# Designing a nanobody against PTS transporter subunit EIIB

A protein surface that mixes hydrophobic side chains, charged groups and exposed backbone poses a problem of trade-offs. Covering nonpolar atoms is generally favorable, but polar groups that lose their water need new partners. The site considered here is such a surface, on the PTS transporter subunit EIIB from the Terrabacteria group, and the binder is a nanobody (VHH). All structures and binding effects described here come from computation, and none has been measured experimentally.

Target sequence: MRYDEMTQSVLEHVGGEVNVASVVHCATRLRFRLNDESKADTAALEATAGVIAVVTSGGQLQVVVGNDVPQAYAELGKIMNLGGDQGAGARAVAGAC

Starting nanobody: EVQLVESGGGLVQTGGSLRLSCTASGSISRFNLMGWYRQVPGTQYELVAGIRSNGVLKYEDSVKGRFTISRDNAKNTLYLQMNSLKPEDTGMYYCAGFSLATDGYSWGQGTQVTVSS

Computed backbone of the complex, before any changes:
């Protein structure tokens, strides 16, 4: 799987980096909080290679990518400047997922 | 746990056809995405063809127009019709289904497809 291509498409279709208030990963999912949820294109996200499903829950847009979500999160961090820690701070509150 | 068993693989000449079947031990309607995956040597599994619970089909670009995925919910069986086969289609093909309820995959053991020149 080309995670760089998948994550570029995902970022575009959640409305770009400026629309992402936060992103964490949990289990199989990238969990986005978006500034403007109307900018998300769910059909395009579901059509993206590597995306299994898109779920809206708890004020989050959740992109299900499967067991390789840590790799997807790492690639996403390269294009969004998420910091170097692969979700360690965000995982500290993982009980919400 | 739903078990998946693939069949229909084999050796076929370029231009030939194969039909893969995947029979589940339980209802396949539980899967939010069910499909056929191919392992490319040295890489991860990639979805070749999939069908979502709402009926939407997904195909890898290299197989569009040549492969057709279908399912029979009454028989709990998923099919892949593979036409106009090429040597680059050679690989181990796995049936798998993802369920949001378990947040995980069920995988078959794979069936080998070999396309000779």
């Amino acid at each position: 799987m080309r995670y760089d291509e998948m994550t570029q498409s995902v970022l575009e279709h959640v409305g770009g980096e400026v629309n992402v208030a936060s992103v964490v990963h949990c289990a199989t999912r990238l969990r986005f909080r978006l500034n403007d949820e109307s900018k998300a294109d769910t059909a395009a996200l579901e059509a993206t290679a590597g995306v299994i499903a898109v779920v809206t829950s708890g004020g989050q847009l959740q992109v299900v990518v499967g067991n390789d979500v840590p790799q997807a999160y790492a690639e996403l961090g390269k294009i969004m400047n998420l910091g170097g820690d692969q979700g360690a701070g965000a995982r500290a509150v993982a009980g919400a997922c | 746990e739903v078990q998946l068993v693939e069949s229909g693989g084999g050796l076929v000449q370029t231009g030939g056809s194969l039909r893969l079947s995947c029979t589940a031990s339980g209802s396949i309607s539980r899967f939010n995405l069910m499909g056929w995956y191919r392992q490319v040597p040295g890489t991860q599994y990639e979805l070749v063809a999939g069908i979502r619970s709402n009926g939407v089909l997904k195909y890898e670009d290299s197989v569009k127009g040549r492969f057709t995925i279908s399912r029979d919910n009454a028989k709990n069986t998923l099919y892949l019709q593979m036409n106009s086969l090429k040597p680059e289609d050679t690989g181990m093909y796995y049936c798998a289904g993802f369920s949001l309820a378990t947040d995980g995959y069920s995988w078959g053991q794979g069936t080998q497809v070999t396309v000779s020149s």

Residues are numbered sequentially along each chain, without an antibody numbering scheme. Each candidate makes a change to the incumbent, the best design so far, and is compared with it.

## R30S

Binder R30, in CDR1, has no stable contact with the target. Will a small, neutral serine here let the binder engage the target more strongly?

Prediction: No, about as strongly. Serine makes no lasting contact either, which probably explains why the lost charge and length matter so little. The starting design remains the incumbent.

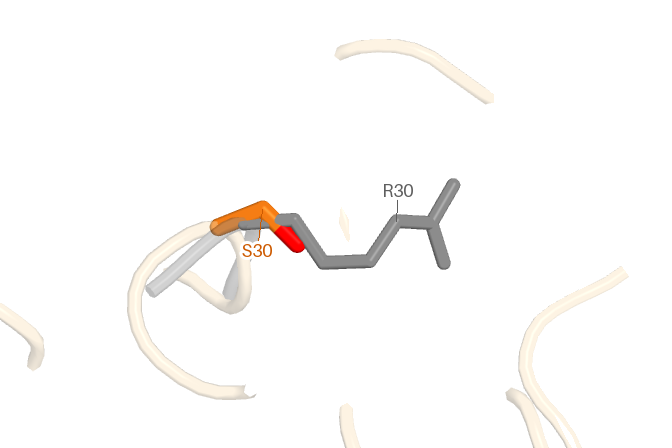
R30S, with the old side chain gray and the new one orange; target residues, blue in close-ups, are too distant to appear here. Dashes in these pictures mark polar contacts in a single prediction; only those that persist from model to model count as bonds in the text.

## F98W

Binder F98, in CDR3, rests against target T28, I52 and V64. Should a change to the larger tryptophan be avoided?

Prediction: Yes, binding drops, and F98 stays. The candidate has no reliably modelled position on the target, so its contacts are unknown. The double ring may be a poor match for the space that phenylalanine fills.

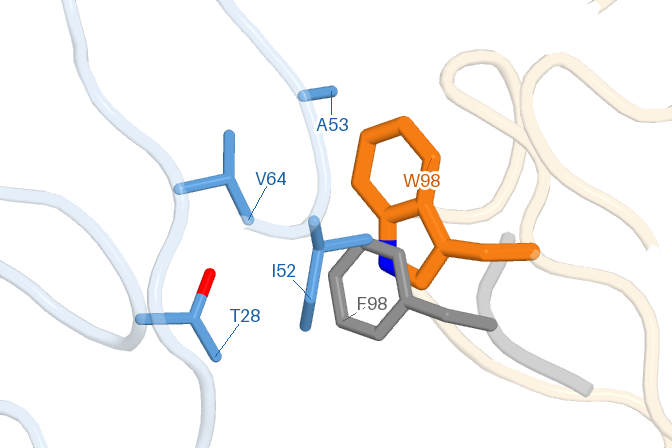
F98W with target T28, I52, A53 and V64.

## L100D

Binder L100, also in CDR3, lies against target V55. Would aspartate be a gain or a loss for binding to the target?

Prediction: A loss, so leucine is kept. No convincing bound arrangement emerges. Aspartate probably gives up leucine's nonpolar contact while bringing a charge close to a valine that cannot compensate for it.

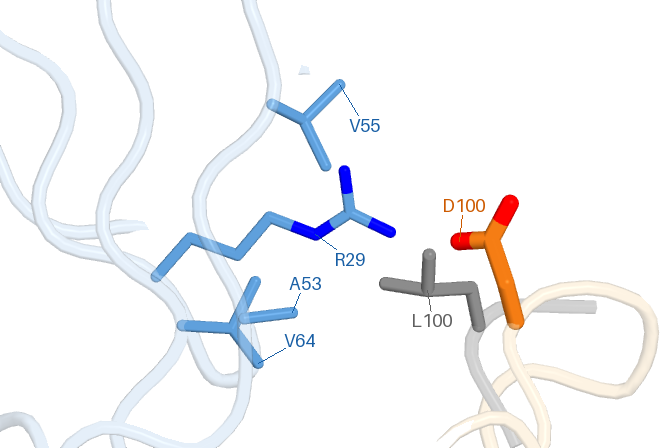
L100D laid onto the incumbent's pose, with target R29, A53, V55 and V64.

## D103T

Binder D103, in CDR3, packs against target T28, hydrogen-bonds to it and forms a salt bridge with target R29. Should threonine be avoided here?

Prediction: Yes, binding weakens, and the change is dropped. The model cannot place this candidate with confidence. Threonine can form hydrogen bonds, but it has no negative charge to pair with target R29, which is a likely cause.

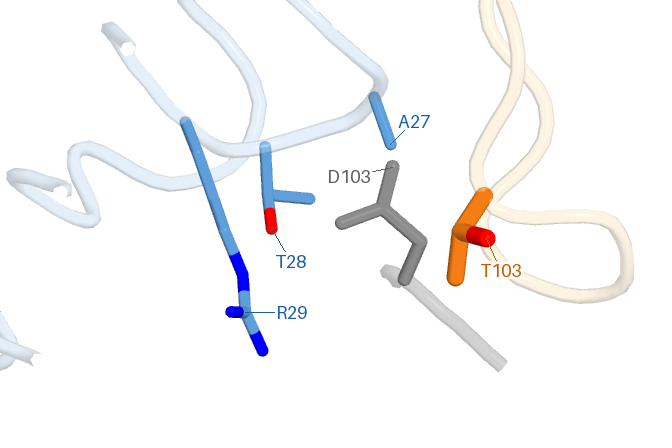
D103T with target A27, T28 and R29.

## F98V

Valine would put a small, branched hydrophobic group where the ring of binder F98 meets target T28, I52 and V64. Will it let the binder engage the target more strongly?

Prediction: No, less strongly, and the incumbent stands. The bound geometry is uncertain. Since both a larger and a smaller residue fare worse, shape seems to matter as well as hydrophobicity.

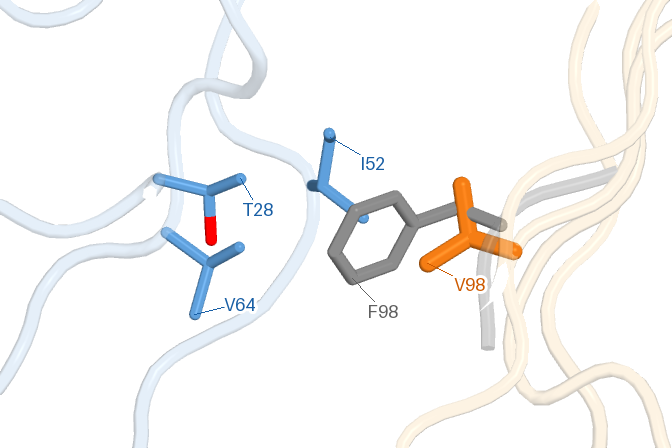
F98V superimposed on the incumbent's pose, with target T28, I52 and V64.

## D103S

Serine offers a compact hydroxyl in place of the binder D103 carboxylate that engages target T28 and R29. Should this change be avoided?

Prediction: Yes, binding falls, so aspartate stays. No dependable pose is found. Serine lacks threonine's branch yet also loses ground, which points toward the missing carboxylate more than toward crowding.

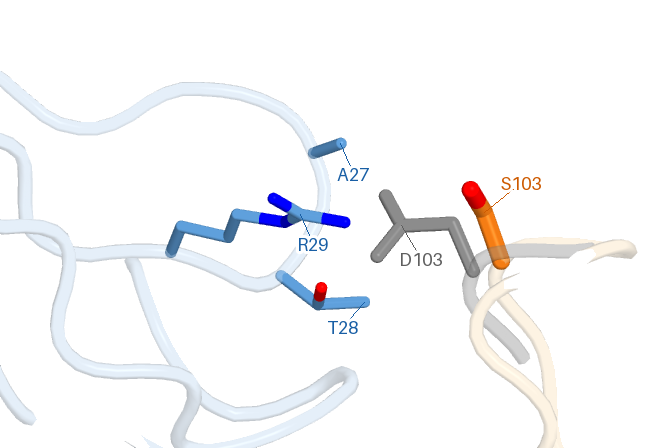
D103S laid onto the incumbent's pose, with target A27, T28 and R29.

## D103R

Arginine would lengthen binder residue 103 and reverse its charge, where aspartate now contacts target T28 and R29. Would that be a gain or a loss for binding?

Prediction: A loss, and the incumbent is unchanged. How the candidate would sit is unresolved. It presumably forfeits the salt bridge, as the neutral replacements do, and may also repel target R29.

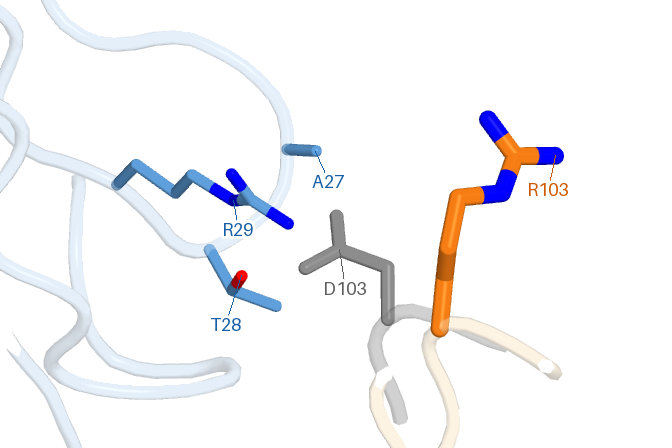
D103R overlaid on the incumbent's pose, with target A27, T28 and R29.

## Y105L

Binder Y105, in CDR3, leans on target I52. Will leucine, which is nonpolar but has no ring or hydroxyl, let the binder engage the target more strongly?

Prediction: No, less strongly, so tyrosine is retained. The modelled complex is too uncertain to show new contacts. Leucine is ordinarily a good partner for isoleucine, so tyrosine may contribute through its reach, flat face or polar tip.

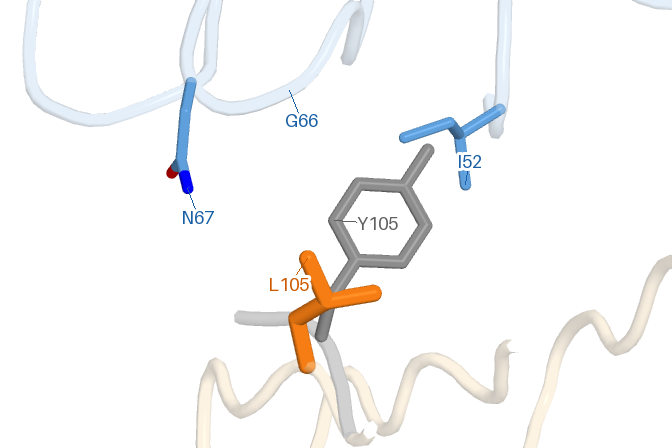
Y105L laid onto the incumbent's pose, with target I52, G66 and N67.

## L33R

Binder L33, in CDR1, makes hydrophobic contact with target I52. Should a change to arginine be avoided?

Prediction: Yes, binding declines, and leucine stays. The candidate finds no well-defined placement. A long, charged side chain probably cannot reproduce leucine's fit against the target isoleucine.

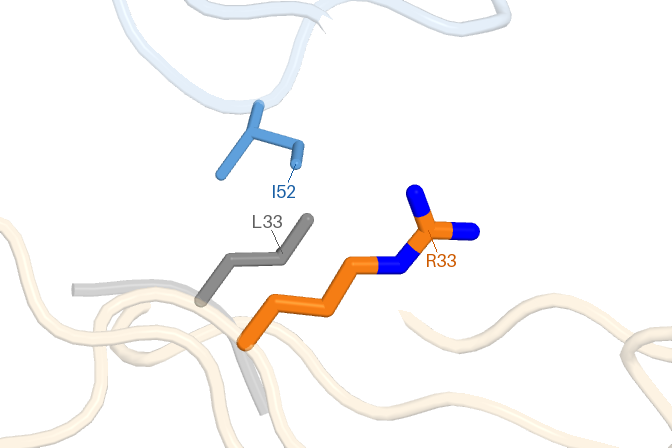
L33R with target I52.

## L33K

Lysine would bring a flexible hydrocarbon stem and a charged tip to the spot where binder L33 touches target I52. Would it be a gain or a loss for binding?

Prediction: A loss, and the change is set aside. Its contacts cannot be assigned reliably. As with arginine, a nonpolar stem appears to be a poor substitute for leucine's compact, branched end.

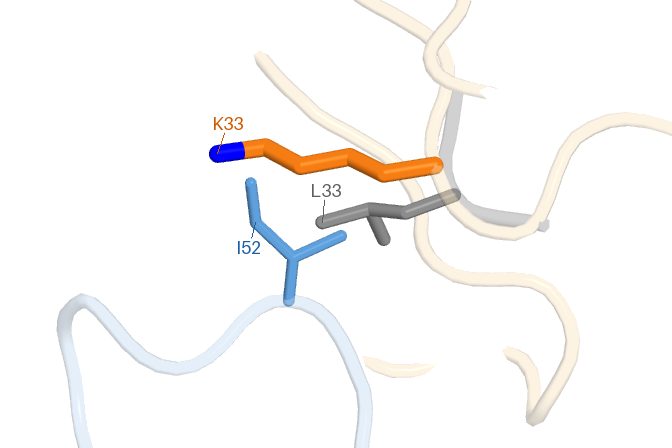
L33K with target I52.

## L33I

Isoleucine keeps the size and hydrophobicity of binder L33, next to target I52, but branches closer to the backbone. Will it let the binder engage the target more strongly?

Prediction: No, less strongly, so L33 is kept. No trustworthy pose is available to explain why. Charge cannot account for every loss at this position, and the common factor may be leucine's particular shape.

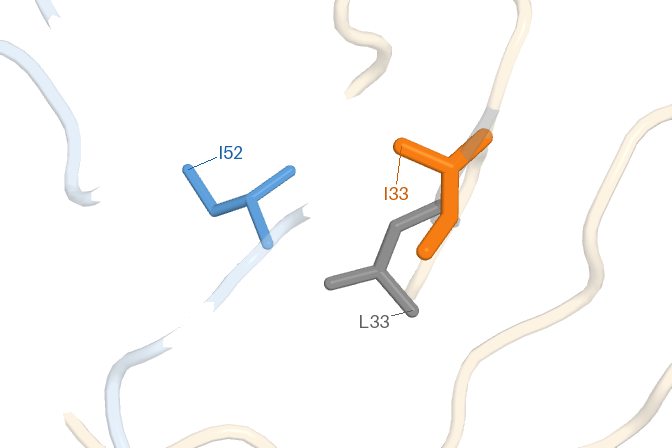
L33I with target I52.

## L100P

Proline would replace binder L100, the neighbor of target V55, with a ring that restricts the CDR3 backbone. Should it be avoided?

Prediction: Yes, binding drops, and the incumbent holds. The model settles on no clear complex. Like aspartate, proline lacks leucine's nonpolar reach, and it may also distort the loop.

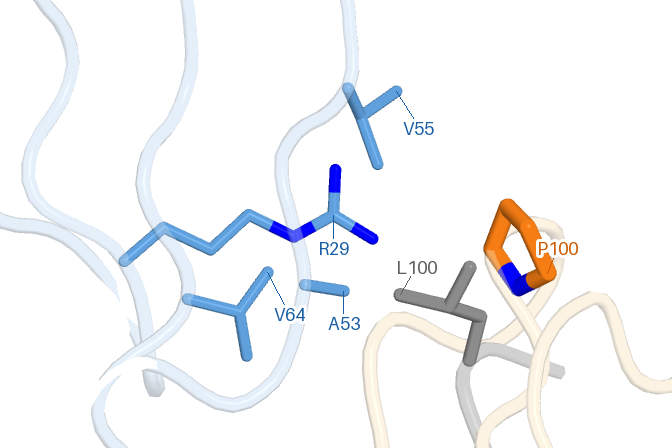
L100P with target R29, A53, V55 and V64.

## R52L

Binder R52, in CDR2, hydrogen-bonds to the backbone of target E46, V51 and I52, and also packs against that glutamate. Will leucine, whose side chain cannot form hydrogen bonds, let the binder engage the target more strongly?

Prediction: Yes, far more strongly, and this candidate becomes the incumbent. Binder L52 now packs against target I52. Other contacts shift too: binder N54 gains a hydrogen bond to target E46, binder L100 reaches target V64, and binder Y105 leaves target I52 for G66.

A plausible reading is that leucine adds hydrophobic cover around target I52 and spares the cost of stripping water from arginine. The surrounding adjustments may share in the benefit. Hydrogen bonds in a model do not prove that a residue is the best choice for its position.

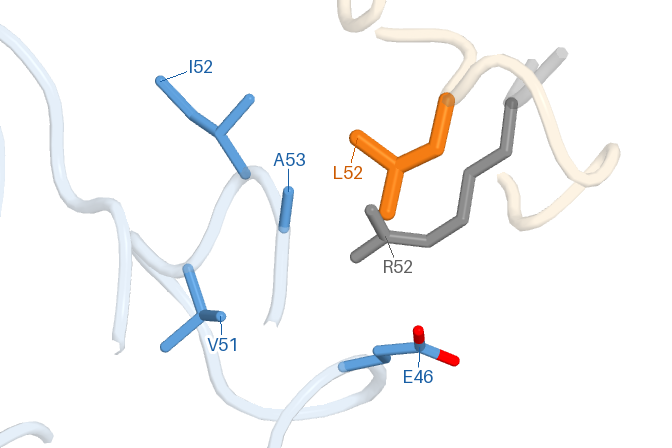
R52L with target E46, V51, I52 and A53.

## F98I

With R52L in place, binder F98 still contacts target T28, I52 and V64. Should a change to isoleucine be avoided?

Prediction: Yes, binding drops sharply, and F98 is retained. The candidate cannot be positioned with any assurance. Taken with tryptophan and valine, this suggests that the patch suits the size and flatness of a phenyl ring.

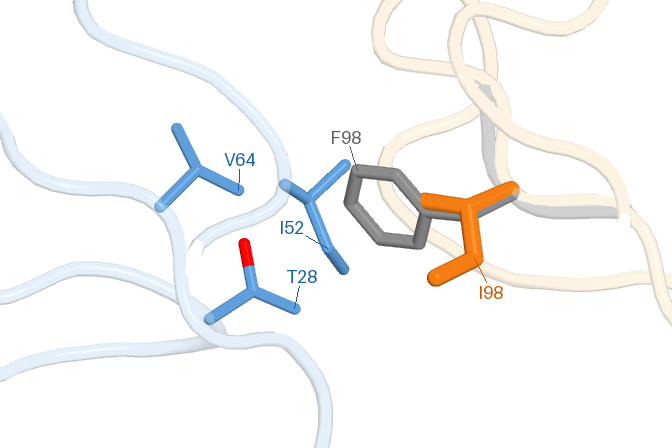
F98I superimposed on the incumbent's pose, with target T28, I52 and V64.

## D103G

Glycine would remove the side chain through which binder D103 engages target T28 and R29. Would that be a gain or a loss for binding?

Prediction: A large loss, so aspartate stays. No credible binding mode appears. The absent carboxylate is again the simplest explanation, perhaps compounded by a more flexible loop.

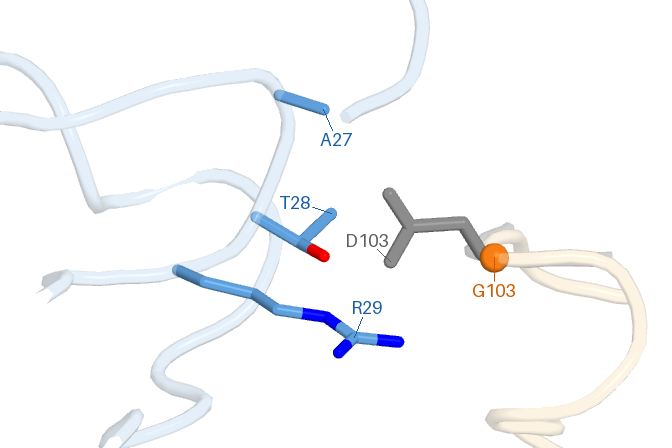
D103G with target A27, T28 and R29.

## V56I

Binder V56, in CDR2, only grazes target E46. Will isoleucine, one carbon larger, let the binder engage the target more strongly?

Prediction: Yes, more strongly, and V56I joins R52L in the incumbent. Binder I56 now packs against target E46. Glutamate has a nonpolar stretch below its charged tip, and the added carbon probably closes a small gap beside it while preserving valine's branching.

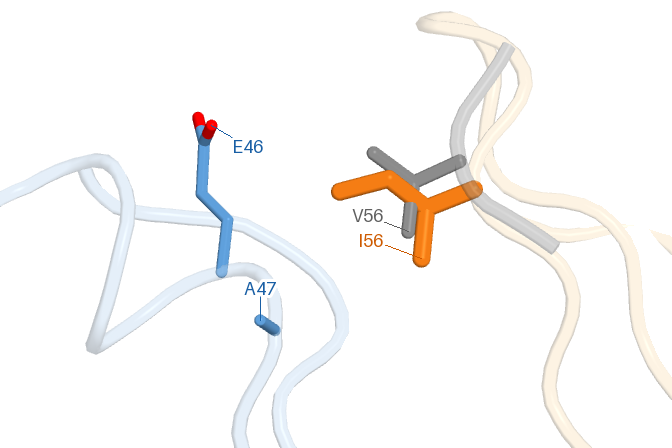
V56I with target E46 and A47.

## K58D

Binder K58, in CDR2, hydrogen-bonds to the backbone of target E46, T48 and V51. Should a change to aspartate be avoided?

Prediction: Yes, binding falls steeply, and lysine is kept. The bound orientation is left in doubt. Lysine's ammonium group suits backbone carbonyl oxygens, whereas the shorter, negative aspartate cannot donate those bonds and is probably repelled.

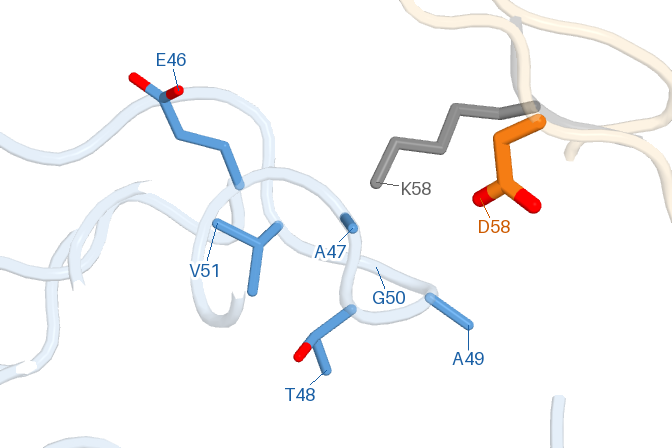
K58D laid onto the incumbent's pose, with target E46, A47, T48, A49, G50 and V51.

## Y105S

In the incumbent, binder Y105 lies against target G66 and N67 and hydrogen-bonds to the backbone of N67. Would serine, which has a hydroxyl but no ring, be a gain or a loss for binding?

Prediction: A large loss, and the change is not adopted. The model offers no secure placement. Serine is probably too short to reach this target loop. Together with the leucine result, this suggests that neither a hydroxyl nor hydrophobic bulk alone replaces tyrosine.

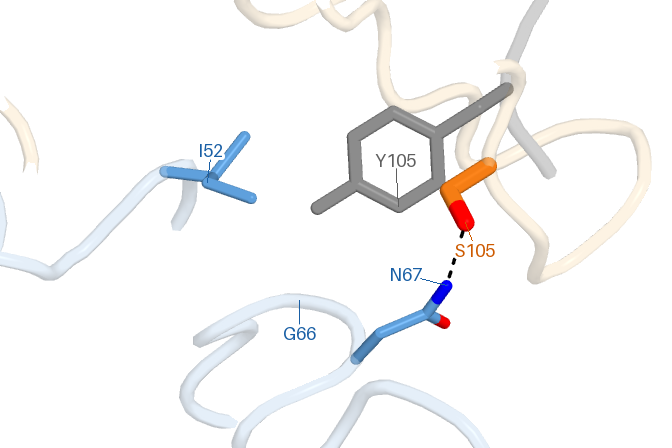
Y105S with target I52, G66 and N67.

## The final design: R52L+V56I

The best design overall carries R52L+V56I and is predicted to bind far better than the starting nanobody. Its interface is modelled with moderate confidence.

Final sequence: EVQLVESGGGLVQTGGSLRLSCTASGSISRFNLMGWYRQVPGTQYELVAGILSNGILKYEDSVKGRFTISRDNAKNTLYLQMNSLKPEDTGMYYCAGFSLATDGYSWGQGTQVTVSS

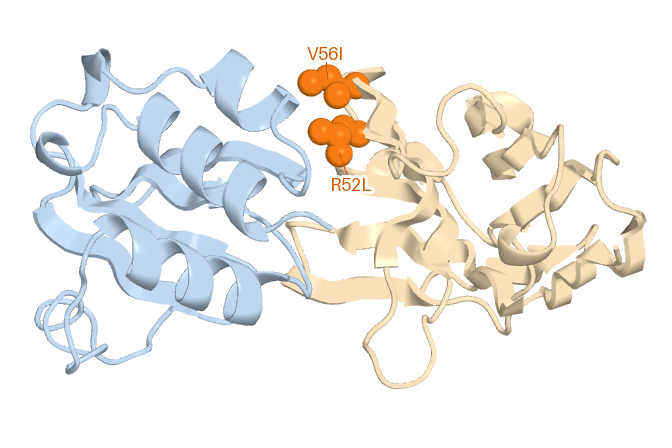
The whole final complex, with the target pale blue, the binder pale orange and the side chains changed by R52L+V56I as orange spheres.

## What this target wants from a binder

The predictions favor closely fitted hydrophobic cover over target I52, A53, V55 and V64. Binder L33 and L52 meet target I52, binder F98 spans target T28, I52 and V64, and binder L100 covers target A53, V55 and V64. Leucine is much preferred to arginine at binder position 52, and isoleucine is preferred to valine at position 56, beside target E46.

Around this patch, they favor specific polar partners: a carboxylate at binder position 103 for target T28 and R29, lysine at 58 for the backbone of target E46, T48 and V51, and tyrosine at 105 for target G66 and N67. Binder N54 also hydrogen-bonds to target E46, and the binder's framework Q44 to target Y3, D68 and Q71, though no candidate tests their importance.

The predictions argue against charged residues at binder positions 33 and 100, proline at 100, loss of the acid at 103, an acid at 58, and smaller, nonaromatic residues at 105. Even hydrophobic replacements for binder L33 and F98 lower predicted binding, so side-chain shape appears to matter as well as chemical class.